Biochemist: The target is a HEPN domain-containing protein from Candidatus Brocadiales, possibly just one domain of it.

Target sequence: MIGKDFLTFAKTICRNDDEAARRTAVSRSYYALFHEVRSIVISAGIRIEKDASAHMKLVRYLKETGKGGIDDAKLVGKKLEDLREIRNAADYDLDDTAFNSKNTCALQYALAESSRNKLLSINNADLKRGLVAYARSVREY

Starting nanobody: QVQLVESGGGLVQAGGSLRLSCAASGFTIKDDVLYWYRQAPGKEREWVAAILDDGDVTEYADSVKGRFTISRDNAKNTVYLQMNSLKPEDTAVYYCYVRLGGKYWGQGTQVTVSA

In silico complex, binder last:
């Protein structure tokens, strides 16, 4: 199973009549991108813990690598951060009325899909090199 | 400092059109997702449209799909909402919105659609 499989599922339920299904789509859309980013970062030899610290570490790595000259990495990092915030609301804020809207939930799917496409458009060797350079600069390599 | 300033609202008859503008300052819109929201009297603020960076993806609320078009001009640091085939139920204050580590709203522009 890969992160894309979560996007495939989220697409099928992001407009569901059931709010719980729409919230699930929002959560799985985030985790689709999260796992795709995590796989790339780990494949570069960078340690990512299997705990809550991973979320902000991946965002930080993408944003900081983007500032180092890979602009699309910065854009993906911004989108990952935004998706994480709405995922937190989907998972924990049961009174949040944003999830009454099917189109709002489908937007989060579309954002995750667009961000994944942008991530995959980045030269893999360049991205890994930038990630490692940042990791060394903060003594995490 | 981040600012969003909406303009282009007004009074229009049903079936008419308006073009809203949102001028951004204090940041460059090129790399961000930009949103339009609206709030009718006595209702919660609701999402209307979004345009992702580079403009390759746009999304719309079901109630406006096919009638409204979101667009952006990065050189003018401005996002637009073209509203066609307006209905009385489109009457609301329209807000531009961006997320830049925090939530930033414009002051809003009133759109009134008369029957």
């Amino acid at each position: 199973m890969i992160g894309k499989d979560f996007l495939t599922f989220a697409k099928t339920i992001c407009r569901n009549d059931d709010e719980a299904a729409r919230r699930t789509a929002v959560s799985r859309s985030y985790y689709a991108l999260f796992h795709e980013v995590r796989s790339i970062v780990i494949s570069a030899g960078i340690r990512i813990e299997k705990d809550a610290s991973a979320h902000m570490k991946l965002v930080r790595y993408l944003k900081e690598t983007g500032k180092g000259g890979i602009d699309d990495a910065k854009l993906v990092g911004k989108k990952l951060e935004d998706l994480r915030e709405i995922r937190n609301a989907a998972d924990y804020d049961l009174d949040d009325t944003a999830f009454n809207s099917k189109n709002t939930c489908a937007l989060q799917y579309a954002l995750a899909e667009s961000s994944r496409n942008k991530l995959l458009s980045i030269n893999n060797a360049d991205l890994k090199r930038g990630l490692v350079a940042y990791a060394r600069s903060v003594r995490e390599y | 400092q981040v600012q969003l300033v909406e303009s282009g609202g007004g009074l229009v008859q049903a079936g008419g059109s308006l073009r809203l503008s949102c001028a951004a300052s204090g940041f460059t819109i090129k790399d961000d997702v930009l949103y339009w929201y609206r709030q009718a009297p006595g209702k919660e603020r609701e999402w209307v449209a979004a345009i992702l960076d580079d403009g390759d993806v746009t999304e719309y609320a079901d109630s406006v799909k096919g009638r409204f078009t979101i667009s952006r001009d990065n050189a003018k640091n401005t996002v637009y909402l073209q509203m066609n085939s307006l209905k009385p139920e489109d009457t609301a204050v329209y807000y531009c919105y961006v997320r830049l580590g925090g939530k930033y709203w414009g002051q809003g522009t009133q759109v009134t659609v008369s029957a």

Structural biologist: Every structure and binding outcome here is computed rather than measured.

Biochemist: Numbering sequentially along each chain, the first trial makes p.Asp31Asn and p.Asp32Ser in the nanobody's CDR1, and p.Val57Ile in CDR2. How does it bind compared with the start, our initial reference?

Structural biologist: It is predicted to bind more weakly. Neither design settles into a reliable pose, so contacts can't tell us why.

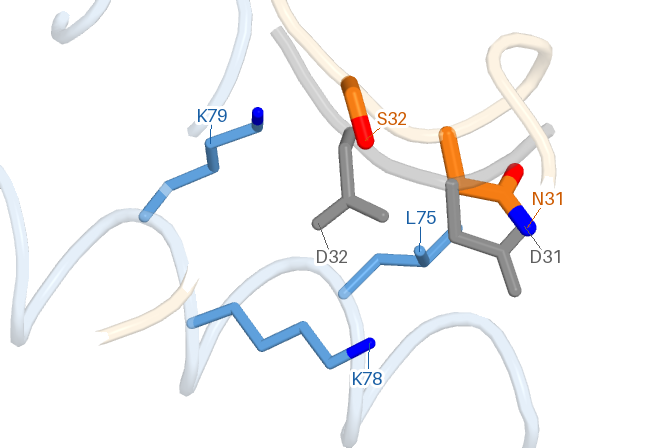
Binder substitutions p.Asp31Asn and p.Asp32Ser by target Leu75, Lys78 and Lys79, with old side chains gray, new ones orange and target residues blue. Only one of the repeated predictions is pictured each time, with dashes for its possible hydrogen bonds; the text counts only contacts that most of the models share.

Biochemist: What impact do p.Asp31Gln and p.Tyr35Ile, both in CDR1, have on binding strength?

Structural biologist: Predicted strength increases, and this becomes the reference. A credible pose emerges, with binder Gln31 grazing target Leu75 and binder Ile35 grazing target Leu107. Such light contacts explain little, and neither substitution can take the credit alone.

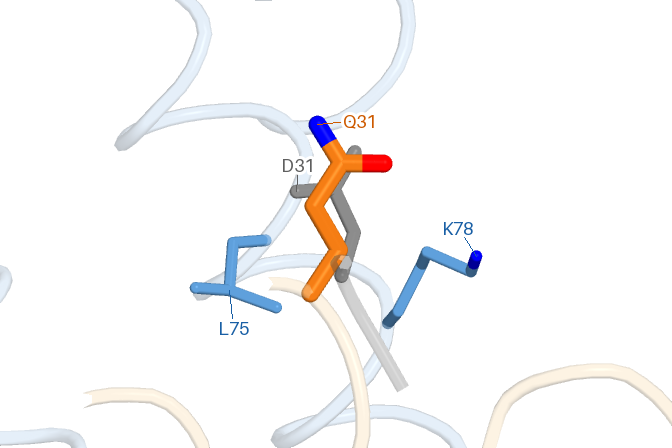
Binder p.Asp31Gln with target Leu75 and Lys78.

Biochemist: Suppose someone swaps in p.Leu52Phe, in CDR2. Is that an upgrade?

Structural biologist: No, a large predicted downgrade. Binder Leu52 rests against target Ala110, whereas the phenylalanine variant has no dependable pose. A rigid ring may be too bulky against that helix.

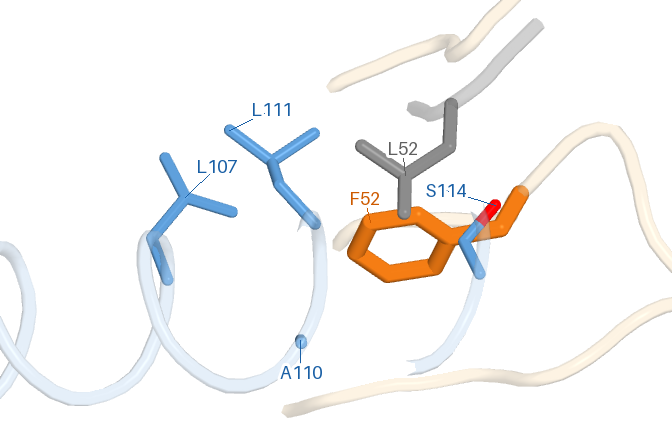
Binder p.Leu52Phe with target Leu107, Ala110, Leu111 and Ser114.

Biochemist: How does a variant with p.Asp54Phe and p.Val57Glu in CDR2, plus p.Arg99Val in CDR3, compare?

Structural biologist: It is expected to bind far more weakly than the reference. Binder Asp54 has no lasting contact, Val57 brushes target Ala110, and Arg99 forms a salt bridge with target Asp82 and a hydrogen bond to Gln108. The variant's placement is uncertain. Losing the arginine's partners or putting charge beside an alanine could each hurt.

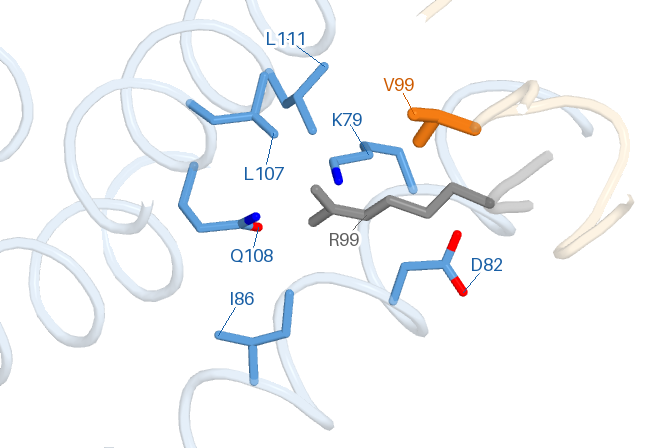
Binder p.Arg99Val with target Lys79, Asp82, Ile86, Leu107, Gln108 and Leu111.

Biochemist: What does p.Leu52Asn do to binding strength?

Structural biologist: It increases greatly in the prediction, giving a new reference. The pose shifts, and binder residue 52 trades target Ala110 for Leu111. Binder Asp54 gains a salt bridge to target Lys79, Asp56 a hydrogen bond to target Ser114, and framework Trp47 a contact with target Ser101, while Arg99 leaves target Asp82. Given the phenylalanine result, I infer that a compact, polar residue lets CDR2 seat better.

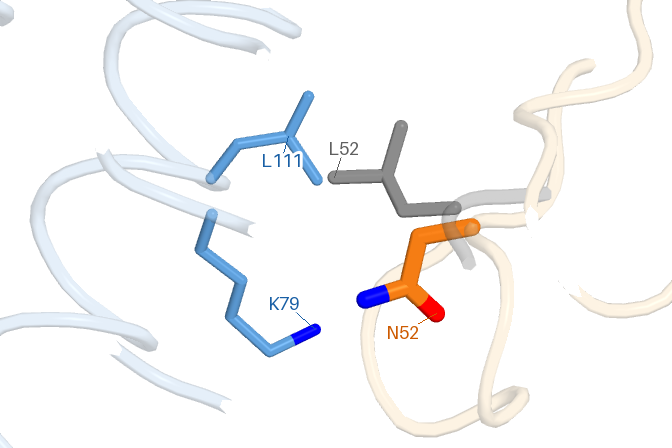
Binder p.Leu52Asn with target Lys79 and Leu111, the old binder laid onto the new pose.

Biochemist: Would p.Asp53His, next door in CDR2, be an upgrade?

Structural biologist: No, a modelled downgrade. Binder Asp53 forms salt bridges with target Lys78 and Lys79. Histidine instead lies against Lys79 and hydrogen-bonds to target Asp82. Binder Asp54 and Asp56 find new lysine partners, but Leu100 loses target Ile86. In this setting, the gains apparently don't repay the losses.

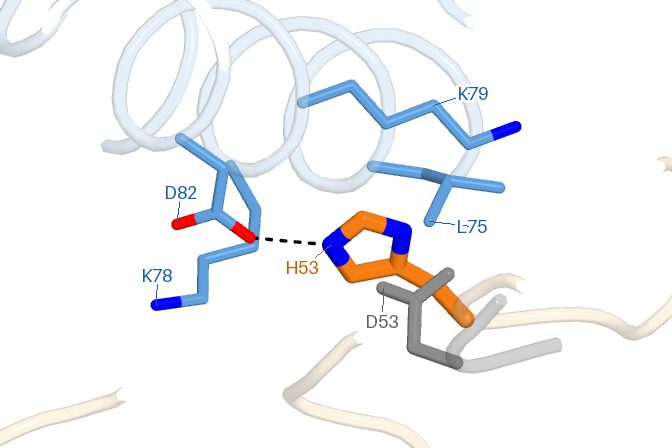
Binder p.Asp53His with target Leu75, Lys78, Lys79 and Asp82.

Biochemist: How does the p.Ala50Val variant, also in CDR2, bind?

Structural biologist: Far more weakly than the reference, by prediction. Binder Ala50 sits against target Leu107, and with valine no convincing pose remains. There is probably no room for two extra methyl groups.

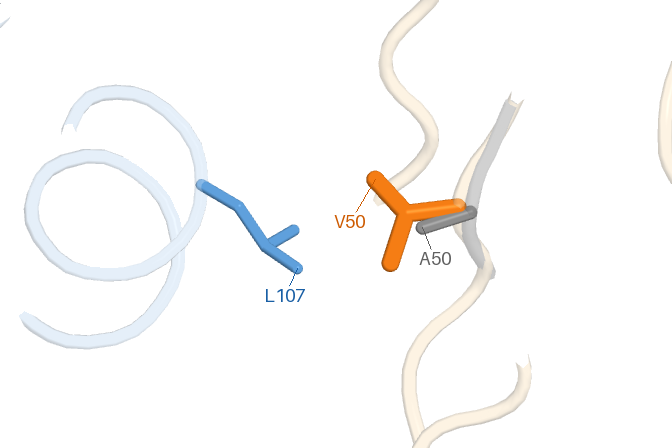
Binder p.Ala50Val with target Leu107, the variant laid onto the earlier pose.

Biochemist: What is the impact of p.Arg99Met in CDR3?

Structural biologist: Computed binding strength falls sharply. In the reference, binder Arg99 leans on target Ile86 and forms a salt bridge with target Asp96. The methionine variant can't be placed reliably. It keeps a long, flexible side chain but loses a charge that this pose may depend on.

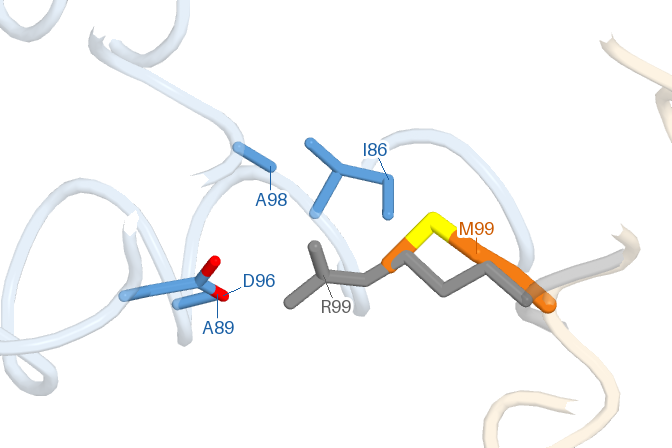
Binder p.Arg99Met with target Ile86, Ala89, Asp96 and Ala98, the variant laid onto the earlier pose.

Biochemist: Suppose p.Arg99Met comes with p.Ile35Tyr, restoring the original CDR1 tyrosine. An upgrade?

Structural biologist: No, more of a wash in the prediction, so the reference stays. Binder Ile35 has no persistent contact, but Tyr35 skims target Leu107, Gln108 and Leu111. In a shifted pose, binder Met99 lies along target Asp82, Glu85 and Ile86, with a backbone hydrogen bond to Lys78. Binder Gln31 and Val33 gain packing, while Asp54 loses its bridge to target Lys79. Compared with methionine alone, tyrosine makes up the deficit, perhaps by supporting a pose that needs no arginine.

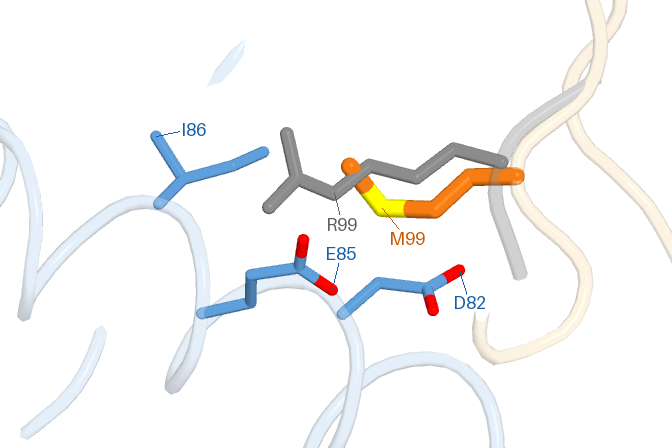
Binder p.Arg99Met with target Asp82, Glu85 and Ile86, the old binder laid onto the new pose.

Biochemist: How does the combination of p.Ile35Tyr, p.Asp53His and p.Arg99Met bind?

Structural biologist: It is predicted to bind more tightly than the reference, and replaces it. The pose shifts, with Tyr35 and Met99 making the same side-chain contacts as in the previous trial. Binder His53 gives up the aspartate's salt bridges to rest on target Leu75 and hydrogen-bond to Lys79. Binder Gln31 gains a hydrogen bond to the backbone of target Asp71.

Only histidine separates this from the previous trial, so it helps here despite hurting alone. Its ring, able both to pack and to hydrogen-bond, seems to pay off when the shifted pose brings it onto that leucine.

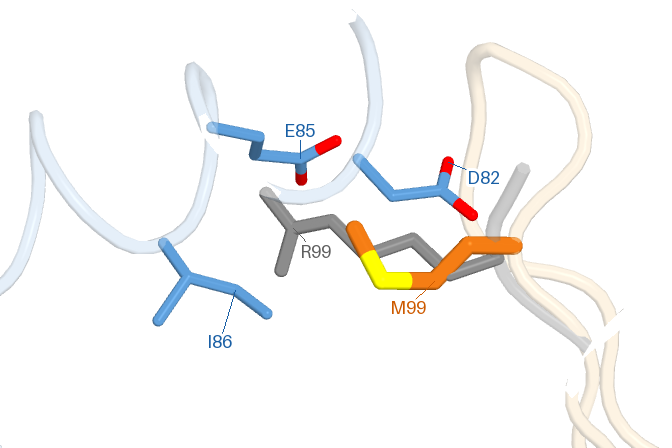
Binder p.Arg99Met with target Asp82, Glu85 and Ile86, the old binder laid onto the new pose.

Biochemist: What impact do p.Asp32Asn in CDR1 and p.Val57Ile in CDR2 have?

Structural biologist: Expected binding strength drops steeply. Binder Asp32 has a salt bridge to target Lys78, and Val57 nestles against target Ala110 and Leu111. The variant has no trustworthy pose. Lost charge, crowding from an extra carbon, or both could be responsible.

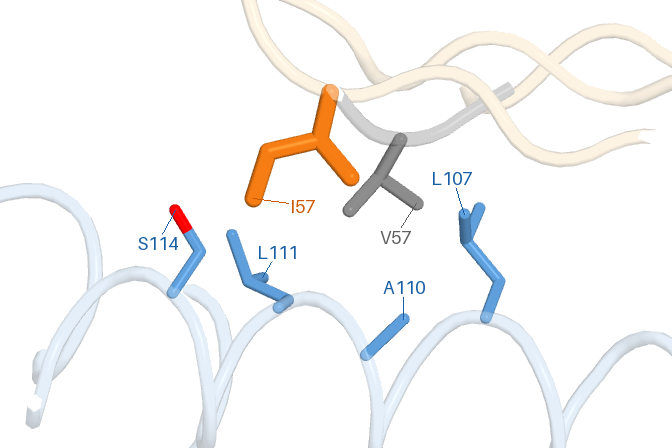
Binder p.Val57Ile with target Leu107, Ala110, Leu111 and Ser114.

Biochemist: Would pairing p.Val57Ile with p.Thr28Ser, in CDR1, be an upgrade?

Structural biologist: No, a major predicted downgrade, again without a reliable pose. Binder Thr28 makes no consistent target contact, so suspicion falls on isoleucine crowding target Ala110 and Leu111. Threonine could still matter to the loop's shape.

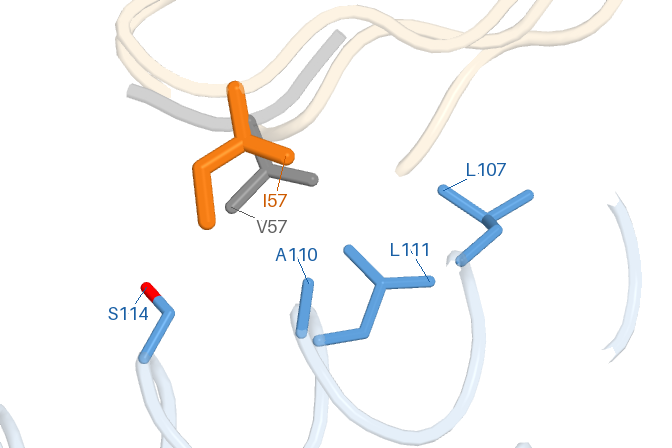
Binder p.Val57Ile with target Leu107, Ala110, Leu111 and Ser114, the variant laid onto the earlier pose.

Biochemist: How does the variant with p.Thr28Ser and p.Asp32Asn compare?

Structural biologist: It is modelled to bind far more weakly than the reference, though it keeps a pose. Binder residue 28 still has no steady partner, and Asn32 only brushes target Lys78, where aspartate formed a salt bridge. Binder Gln31 loses its hydrogen bond to target Asp71, and Val33 leaves target Lys79 and Leu111, despite new contacts for His53 and Asp54. The charge likely anchors CDR1, but neither substitution is tested alone.

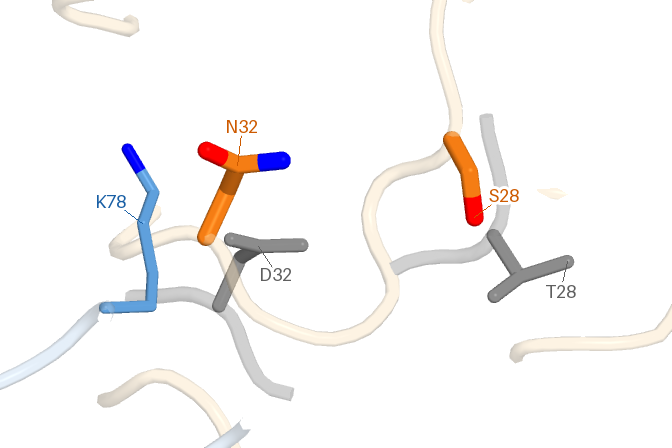
Binder p.Asp32Asn and p.Thr28Ser with target Lys78.

Biochemist: What do p.Asp32Trp in CDR1, with p.Val57Met and p.Glu59Trp in CDR2, do to binding strength?

Structural biologist: It decreases greatly in the prediction, and the pose becomes uncertain. Binder Glu59 forms a salt bridge with Arg15 in a target loop and lies against target Asn103 and Leu107. Tryptophans can replace neither that bridge nor the one from binder Asp32 to target Lys78, and methionine lengthens a closely packed side chain. Any of these could contribute.

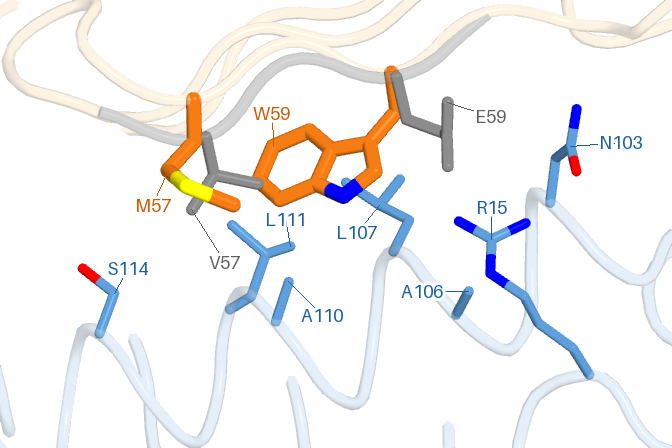
Binder p.Glu59Trp and p.Val57Met with target Arg15, Asn103, Ala106, Leu107, Ala110, Leu111 and Ser114, the variant laid onto the earlier pose.

Biochemist: Suppose someone swaps in p.Lys30Leu, p.Gln31Lys and p.Tyr35Leu, all in CDR1. An upgrade?

Structural biologist: No, a large computed downgrade, with no credible pose. Binder Lys30 has no stable contact to lose, but Gln31 engages target Asp71 and Leu75, and Tyr35 lightly touches the helix around target Leu107. Lysine at 31 might be repelled by nearby target lysines, and leucine lacks tyrosine's reach. Their effects can't be separated.

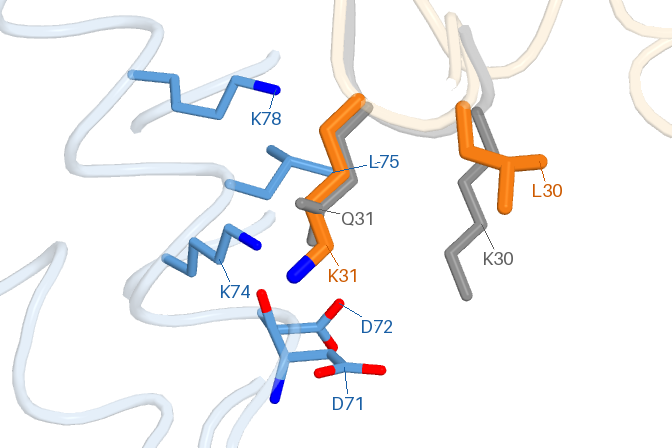
Binder p.Gln31Lys and p.Lys30Leu with target Asp71, Asp72, Lys74, Leu75 and Lys78, the variant laid onto the earlier pose.

Biochemist: Which design is best overall?

Structural biologist: The one from the tenth trial, carrying p.Asp31Gln, p.Leu52Asn, p.Asp53His and p.Arg99Met, with Tyr35 restored. It is predicted to bind far better than the start, through a confidently modelled interface.

Final nanobody: QVQLVESGGGLVQAGGSLRLSCAASGFTIKQDVLYWYRQAPGKEREWVAAINHDGDVTEYADSVKGRFTISRDNAKNTVYLQMNSLKPEDTAVYYCYVMLGGKYWGQGTQVTVSA

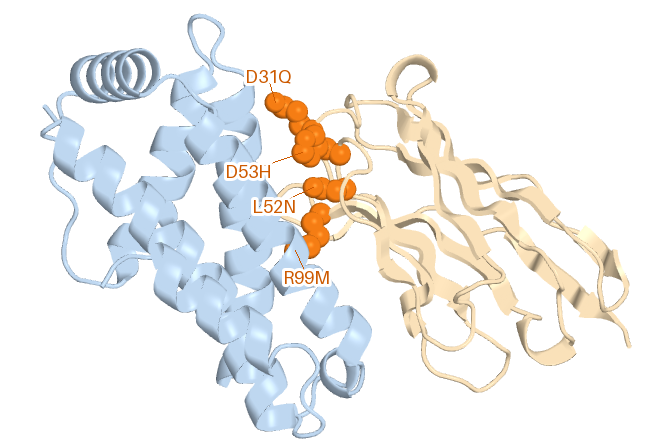
The whole final complex, with the target pale blue, the binder pale orange and side chains that differ from the start as orange spheres.

Biochemist: So what does this target want from a binder?

Structural biologist: The predictions favor covering two helical stretches. Along target Asp71 to Ile86, they favor side chains that both pack and hydrogen-bond, like binder Gln31 and His53 around Leu75. They also favor an acid at binder 32 for target Lys78, Val33 against target Lys79 and Leu111, and flexible Met99 reaching target Ile86.

Along target Asn103 to Ser114, they favor compact residues: binder Ala50 on Leu107, Val57 on Ala110 and Leu111, and Asn52, which links target Lys79 and Ser114 by hydrogen bonds. Binder Asp56 also bonds to Ser114, Glu59 pairs with target Arg15, and framework Trp47, Tyr60 and Asp62 gather around target Asn103.

They argue against extra bulk at binder 50 and 52, and probably against enlarging 57 or removing the acids at 32 and 59, though those changes never come singly. Nor do they favor His53 or Met99 in isolation: each lowers predicted binding alone, and they improve it only together, alongside Tyr35.